Interviewer: The target is the bacterial UPF0225 protein CEPID_06110: MNDSDRCPCCSGLSYGECCGRYHRGAAAPTAEALMRSRFSAFATHNADYLLQTWHEDSRPATLGFDDSIEFFRLNILHTTGGGPFDTHGTVEFEAFYRAGGTVGSQRENSSFTKVDGCWIYTQGEFV

The starting binder, a nanobody, is: QVQLVESGGGLVQAGGSLRLSCAASGFTNRPYNMAWFRRAPGKEREFVAAISWSGDKTFYTDSVKGRFTISRDHAKNTVSLQMNSLRPEDTAVYYCAAASPFVITDNSEDYGYWGQGTRVTVSA

A model of the two together, with the target as the first chain:
């Protein structure tokens, strides 16, 4: 993924001006920003970023990706909390993928909390 | 409606082999990742193995590496677990589980669909 490429999170910005900043260490200011950055990490198979932003209590020891699945679109559907001054939040989203030429989507509701001033993913639920 | 049904459990002596099967229905051509988990008596459910939708990525817990093989057959909509060199410590109820194609993990909370389980007993 090059910095000049369109960001996978569908913000309308380049990767370098959007999720690439968070992947390089900038703190996401909201739960939604963290969710977008995690979607971009799923789309680019950035396991290190996903694990770094996963709450220690629920972090998997093993994380893998299916190379035949391409994530290409994210729609944020609903949020609760997760603002700059909140300590908890949720983000409900729909993620779109191609699998062997077939397009599908997955709808999930992810939960987030602030740990030491940084937004961290705690868990997701299928919706 | 999605349904996962395990089969192939039973009683076997240590050193023996069993092949578990998980039949999946209701996905309607959507891709899904599959995993096997197990629960020994008095223990929490633990990860055993996972396989990606394409079948090109597989993961195993350390205690079963080299002994268990996960595979899938798209024509039959099944996932199998070949268990060789079985030990008494492998005694458990084995569950198949499925998740969206998003990620493959060893965390049971990432899997949204579950079978009812099949019992494997390995006698000394």
């Amino acid at each position: 993924m090059n910095d000049s490429d369109r960001c996978p999170c569908c913000s309308g910005l380049s990767y370098g001006e959007c999720c690439g900043r968070y992947h390089r260490g900038a703190a996401a200011p909201t739960a939604e920003a963290l969710m977008r950055s995690r979607f971009s990490a799923f789309a680019t198979h950035n396991a290190d970023y996903l694990l770094q932003t996963w709450h220690e209590d629920s972090r998997p020891a093993t994380l893998g990706f299916d190379d035949s699945i391409e994530f290409f679109r994210l729609n944020i559907l609903h949020t609760t909390g997760g603002g700059p001054f909140d300590t908890h939040g949720t983000v409900e989203f729909e993620a779109f993928y191609r699998a062997g030429g077939t397009v599908g989507s997955q709808r999930e509701n992810s939960s987030f909390t602030k740990v030491d001033g940084c937004w961290i993913y705690t868990q997701g639920e299928f919706v | 409606q999605v349904q996962l049904v395990e089969s192939g459990g039973g009683l076997v002596q240590a050193g023996g082999s069993l092949r578990l099967s998980c039949a999946a229905s209701g996905f309607t051509n959507r891709p899904y990742n599959m995993a096997w988990f197990r629960r020994a008596p008095g223990k929490e459910r633990e990860f055993v193995a996972a396989i990606s939708w394409s079948g090109d990525k597989t993961f195993y817990t350390d205690s079963v590496k080299g002994r268990f093989t996960i595979s899938r057959d798209h024509a039959k909509n099944t996932v199998s677990l070949q268990m060789n060199s079985l030990r008494p410590e492998d005694t458990a109820v084995y569950y198949c589980a499925a998740a969206s194609p998003f990620v493959i993990t060893d965390n049971s909370e990432d899997y949204g669909y579950w079978g009812q389980g099949t019992r494997v007993t390995v006698s000394a």

Where do they meet?

Designer: Numbering each chain sequentially, the binder's CDR3 lies along the target's S58 to G64 loop stretch and reaches an aromatic patch around target F42. CDR2 meets target D66 and D67, and CDR1 touches target I69 and Y97. All structures and binding effects here are computed, not measured. Each mutant is compared with the baseline, the best design so far.

Interviewer: Take D56Y with F102P. Binder D56 has no steady contact, while F102 rests against target F39, F42, F71 and A95. What is the net effect on binding?

Designer: A predicted loss. Y56 stays unengaged, and P102 keeps only target F42 and F71. Binder P101 gains a backbone hydrogen bond to target Q106, but binder K57 loses its salt bridge to target D67. Proline probably covers too little of the aromatic patch.

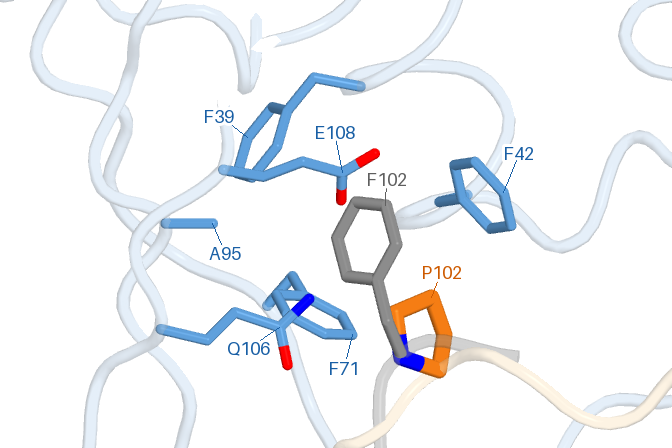
F102P near target F42, F71 and A95, with the old side chain gray, the new one orange and target residues blue. Each close-up shows one of several predicted models, with close polar atoms joined by dashes; a bond that most other predictions lack is treated as absent in the text.

Interviewer: Binder S54 hydrogen-bonds to target D66, and binder F59 lies against target T62 and G64. True or false: S54H with F59T binds less tightly than the baseline.

Designer: True, by a large predicted margin. No reliable pose emerges, so I can only suspect that histidine fits poorly where serine bonded, or that threonine cannot replace the ring's packing.

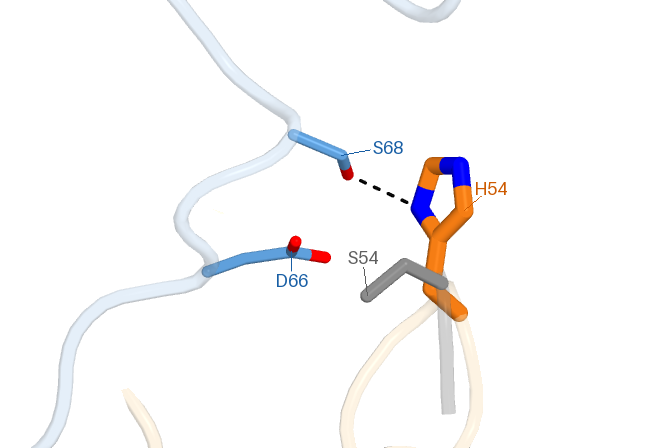
S54H beside target D66 and S68.

Interviewer: Binder S52 touches target D66, and binder G112 grazes target F126. Is S52M with G112A an improvement?

Designer: No, a predicted regression. M52 spreads over target G64, F65 and D66, and A112 meets target F126. However, binder F59 leaves target G64, and binder D106 loses its hydrogen bond to the backbone of target T62. The added bulk may displace its neighbours.

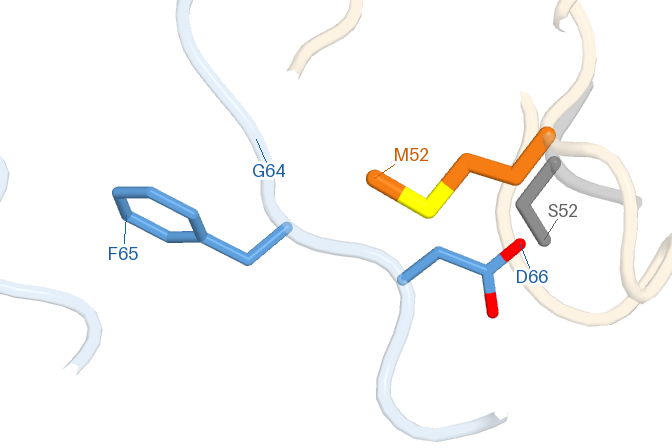
S52M with target G64, F65 and D66.

Interviewer: Binder D106 hydrogen-bonds to the backbone of target A61 and T62. Binder N107 does so at target S58 and touches target P60. What is the net effect of D106E with N107S?

Designer: Essentially none is predicted, so the baseline stays. E106 still bonds to target A61 and touches target P60, S107 only brushes target S58, and binder V103 picks up target F65. Keeping a carboxylate may preserve enough of the grip on this loop.

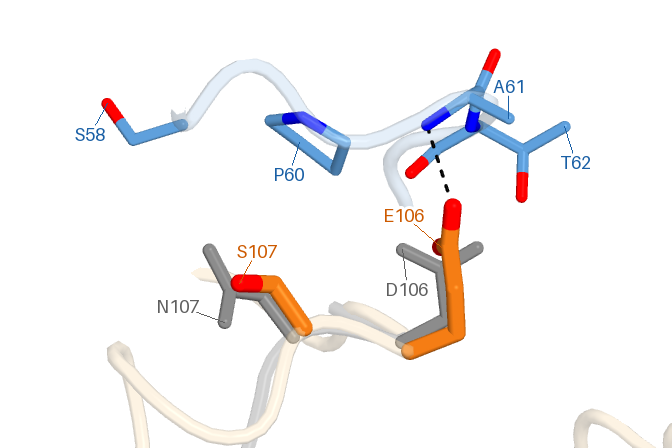
D106E and N107S along target S58, P60, A61 and T62.

Interviewer: Binder W53 leans on target I69 and, like binder S54, bonds through its backbone to target D66. True or false: W53Y with S54R weakens binding.

Designer: True, and the computed loss is large. The mutant has no dependable pose. Arginine may crowd the turn, or tyrosine may cover less surface than tryptophan.

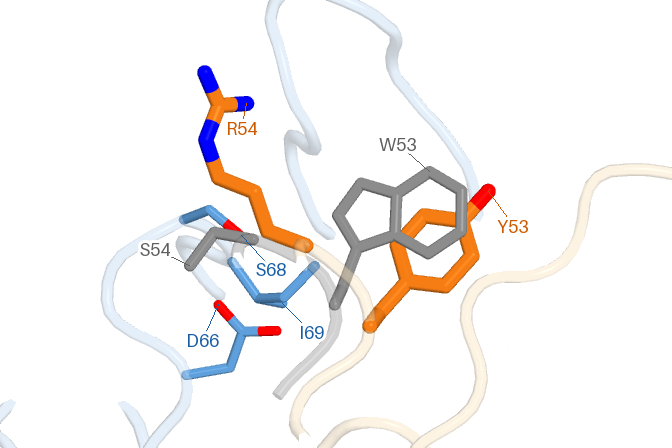
W53Y and S54R near target D66, S68 and I69.

Interviewer: D106H replaces the aspartate holding target A61 and T62, and Y111I changes a residue with no steady contact. Does this mutant improve binding?

Designer: No, it is predicted to bind worse. H106 merely skims target A61. Binder F59 loses its packing and binder I104 its backbone bond with target G64, and binder K57 loses its salt bridge. Removing the aspartate may loosen the neighbouring interface too.

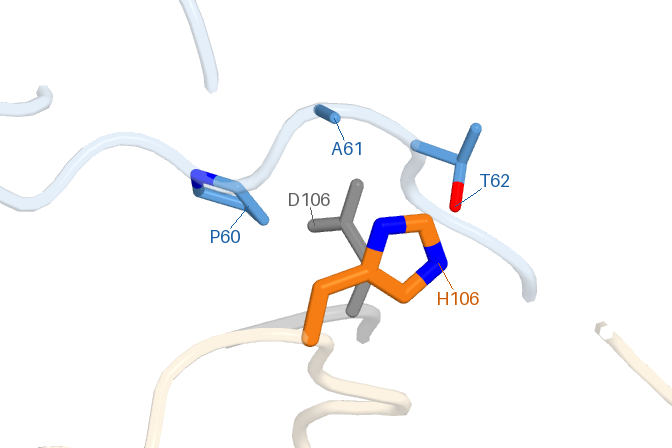
D106H beside target P60, A61 and T62.

Interviewer: S54Y with D106Q changes the serine bonded to target D66 and the aspartate bonded to target A61 and T62. What is the net effect?

Designer: A large predicted loss, with no trustworthy pose to inspect. Tyrosine adds considerable bulk and glutamine removes a charge, and either could be responsible.

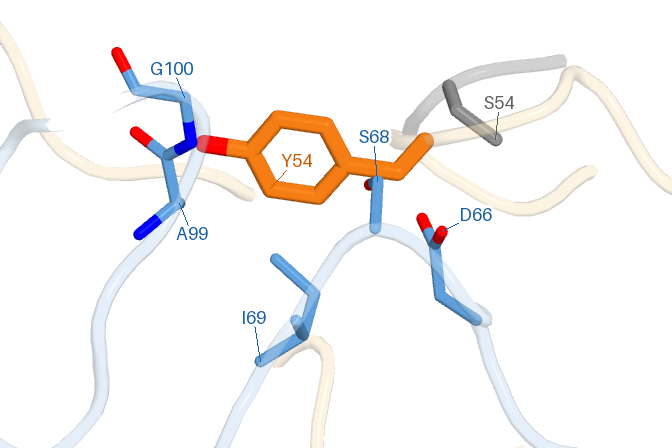
S54Y laid onto the earlier design's pose, near target D66, S68, I69 and A99.

Interviewer: Binder I104 lies against target G64, bonded backbone to backbone, while binder Y111 has no lasting partner. True or false: I104Q with Y111W binds less tightly.

Designer: True, far less tightly in the prediction, and its placement is uncertain. Glutamine could make the same backbone bond, so isoleucine's nonpolar side chain may help seat the loop. I cannot exclude an effect of the tryptophan.

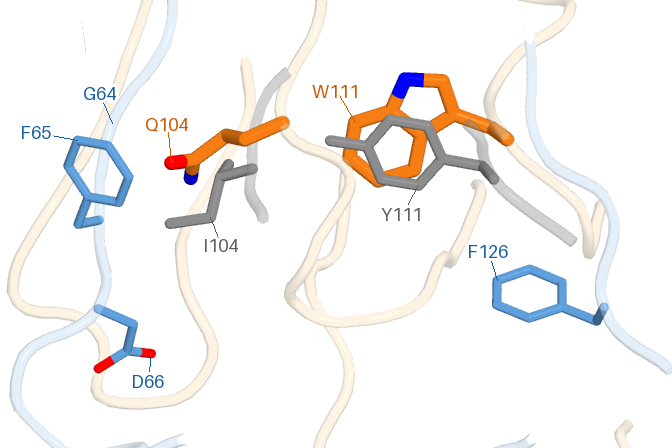
I104Q and Y111W with target G64, F65, D66 and F126.

Interviewer: Is S54E with Y111F an improvement? Of the old residues, only the serine holds the target, at D66.

Designer: No, modelled binding declines. E54 touches target S68 but gives up the hydrogen bonds to target D66, and F111 makes no steady contact. Binder V103 and N107 gain contacts, apparently too little to offset lost bonds and an acid placed near another acid.

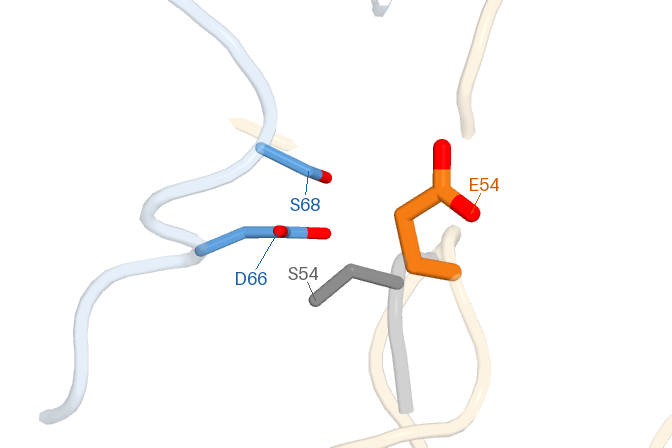
S54E next to target D66 and S68.

Interviewer: S54N with D106S keeps both positions polar, where the old residues bond to target D66 and to target A61 and T62, respectively. How does binding change overall?

Designer: It is predicted to fall sharply, and no convincing pose forms. Polarity alone seems insufficient for at least one position, perhaps because hydrogen bonds need a particular reach and direction.

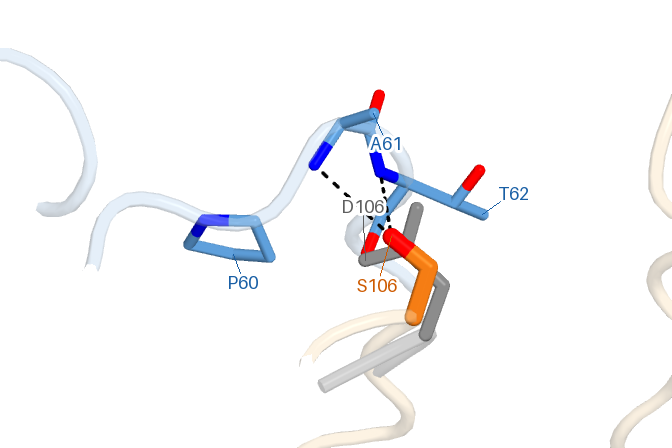
D106S near target P60, A61 and T62.

Interviewer: Binder S100 sits against target Q106 and F126, and binder D110 just reaches target W54. True or false: S100R with D110N binds less tightly.

Designer: False; it is predicted to bind more tightly and becomes the baseline. R100 keeps the same partners, while N110 settles against target W54 and hydrogen-bonds to the backbone of target S58. Binder F102 trades target F39 for Q106, and binder V103 gains target F65. A neutral amide may suit the tryptophan's surroundings better than a charge, though neither substitution is tested alone.

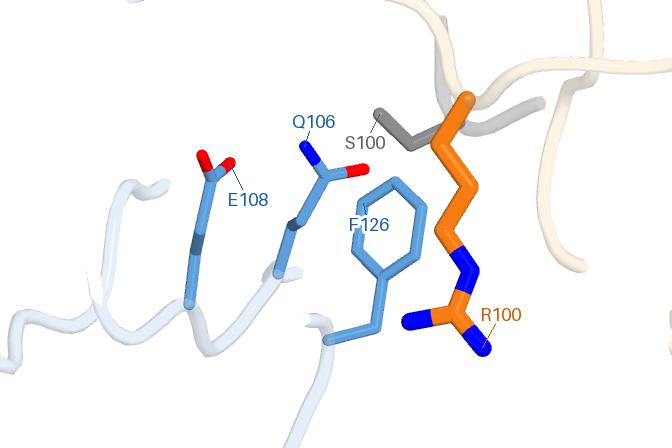
S100R among target Q106, E108 and F126.

Interviewer: Binder F102 now contacts target F42, F71, F93, A95 and Q106. Binder N107 bonds to the backbone of target S58 and R59 and touches target P60. Does F102L with N107A improve matters?

Designer: No; predicted binding is about equal, and neither substitution is kept. L102 retains only target F42 and F71, and A107 only target P60. The contacts don't explain why these losses cost so little.

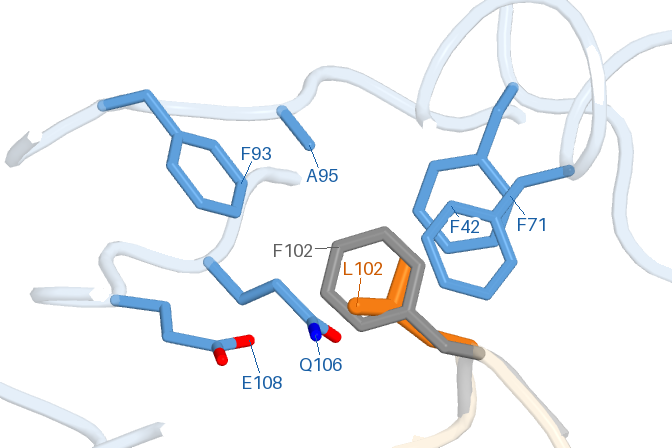
F102L with target F42, F71, F93 and A95.

Interviewer: Binder T105 rests on target P60, and binder E109 lightly touches target D57 and S58. What is the net effect of T105V with E109P?

Designer: A predicted gain, and both carry forward. V105 contacts target P60 and L63, and P109 sits against target S58, although binder I104 loses a contact with target F65. Valine plausibly suits those nonpolar neighbours, while proline may stiffen the loop and removes an acid near target D57.

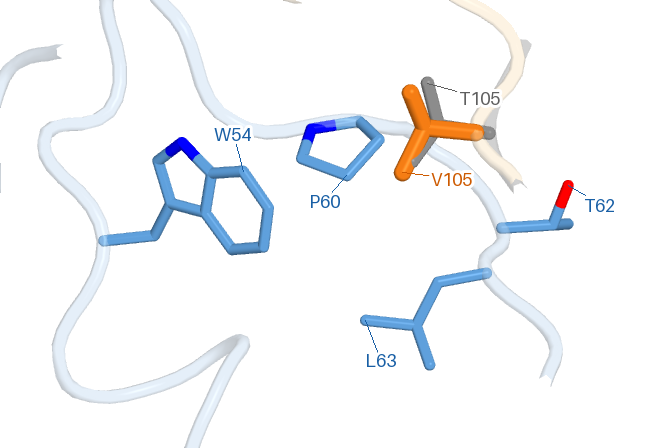
T105V near target W54, P60, T62 and L63.

Interviewer: Binder I104 still pairs with the backbone of target G64, and binder G112 grazes target F126. True or false: I104N with G112V weakens binding.

Designer: True, severely so in the prediction, and no pose is reliable. A polar residue at 104 may again be unwelcome, or valine may not fit where glycine did.

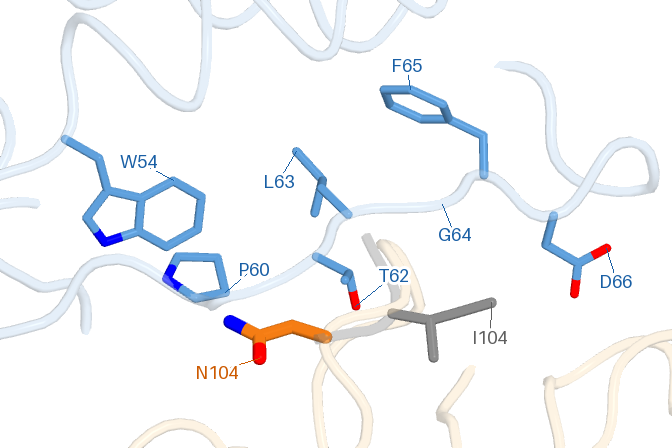
I104N with target L63, G64, F65 and D66.

Interviewer: I104L changes that same partner of target G64, and D106M replaces the aspartate bonded to target A61 and T62. Is this mutant an improvement?

Designer: No, a large predicted regression. L104 keeps its bond and packing with target G64, but M106 hardly reaches target T62. Binder F59 gains contact with target T62, while binder N107 loses its bond to target R59. The likelier cause is methionine, which cannot reproduce the carboxylate's hydrogen bonds.

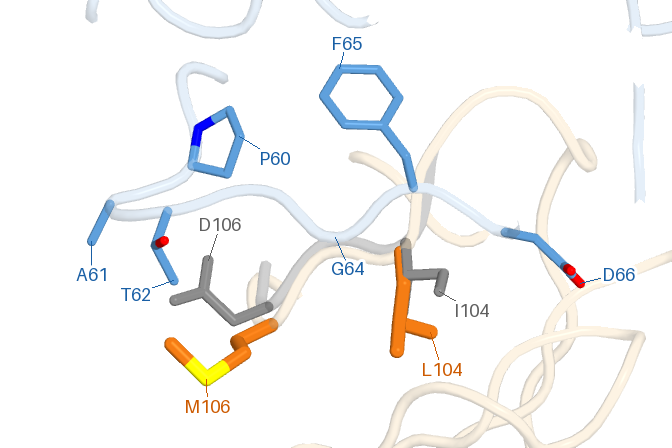
I104L and D106M along target A61, T62, G64 and F65.

Interviewer: Binder P31 touches target I69 and Y97, and binder R100 touches target Q106 and F126. What is the net effect of P31F with R100S?

Designer: A predicted gain, giving a new baseline. F31 keeps proline's partners, adds target R98, A99 and T102, and makes a backbone hydrogen bond to target Y97. The restored S100 bonds to target E108 and still touches target F126. Binder N29, R30 and P101 gain contacts with target S105, Q106 and Y97, respectively. The larger ring and freer backbone probably let CDR1 settle against these strands, though serine may contribute.

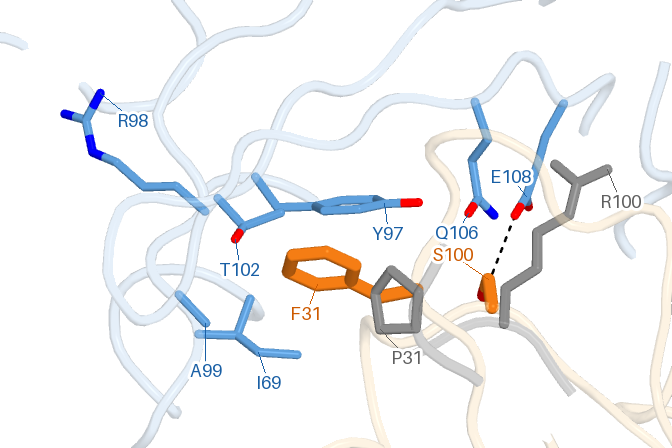
P31F and R100S with target I69, Y97, R98, A99, Q106 and E108.

Interviewer: Which design is best overall?

Designer: The one carrying P31F, T105V, E109P and D110N, predicted to bind far better than the start, with a confidently modelled interface: QVQLVESGGGLVQAGGSLRLSCAASGFTNRFYNMAWFRRAPGKEREFVAAISWSGDKTFYTDSVKGRFTISRDHAKNTVSLQMNSLRPEDTAVYYCAAASPFVIVDNSPNYGYWGQGTRVTVSA

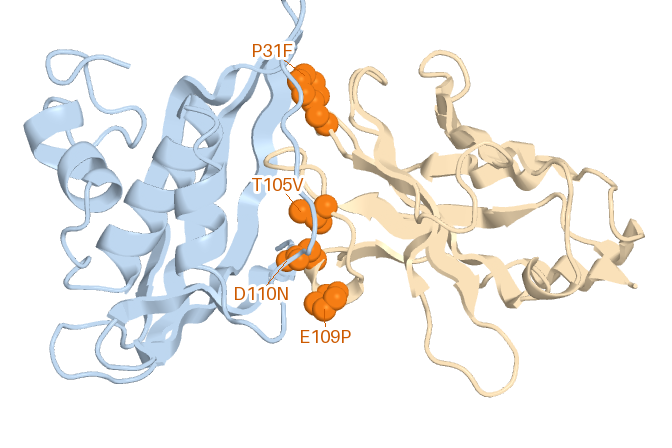
The whole final complex, target pale blue and binder pale orange, with side chains that differ from the start as orange spheres.

Interviewer: What does this target want from a binder?

Designer: The predictions favor hydrogen bonds along the target's S58 to D66 loop: a small serine at binder 54 for target D66, and a carboxylate at binder 106 for the backbone around target A61. Nearby, they favor nonpolar binder residues at 104 and 105, proline at 109 and a neutral amide at 110. Binder 31 suits an aromatic ring beside target Y97, and binder 102 a sizeable hydrophobe against target F42 and F71, with leucine apparently tolerated.

They disfavor mutants with larger residues at binder 54, no acid at 106, polar amides at 104, proline at 102, or added bulk at 52 and 112. Because the substitutions come in pairs, each single-position preference remains an inference.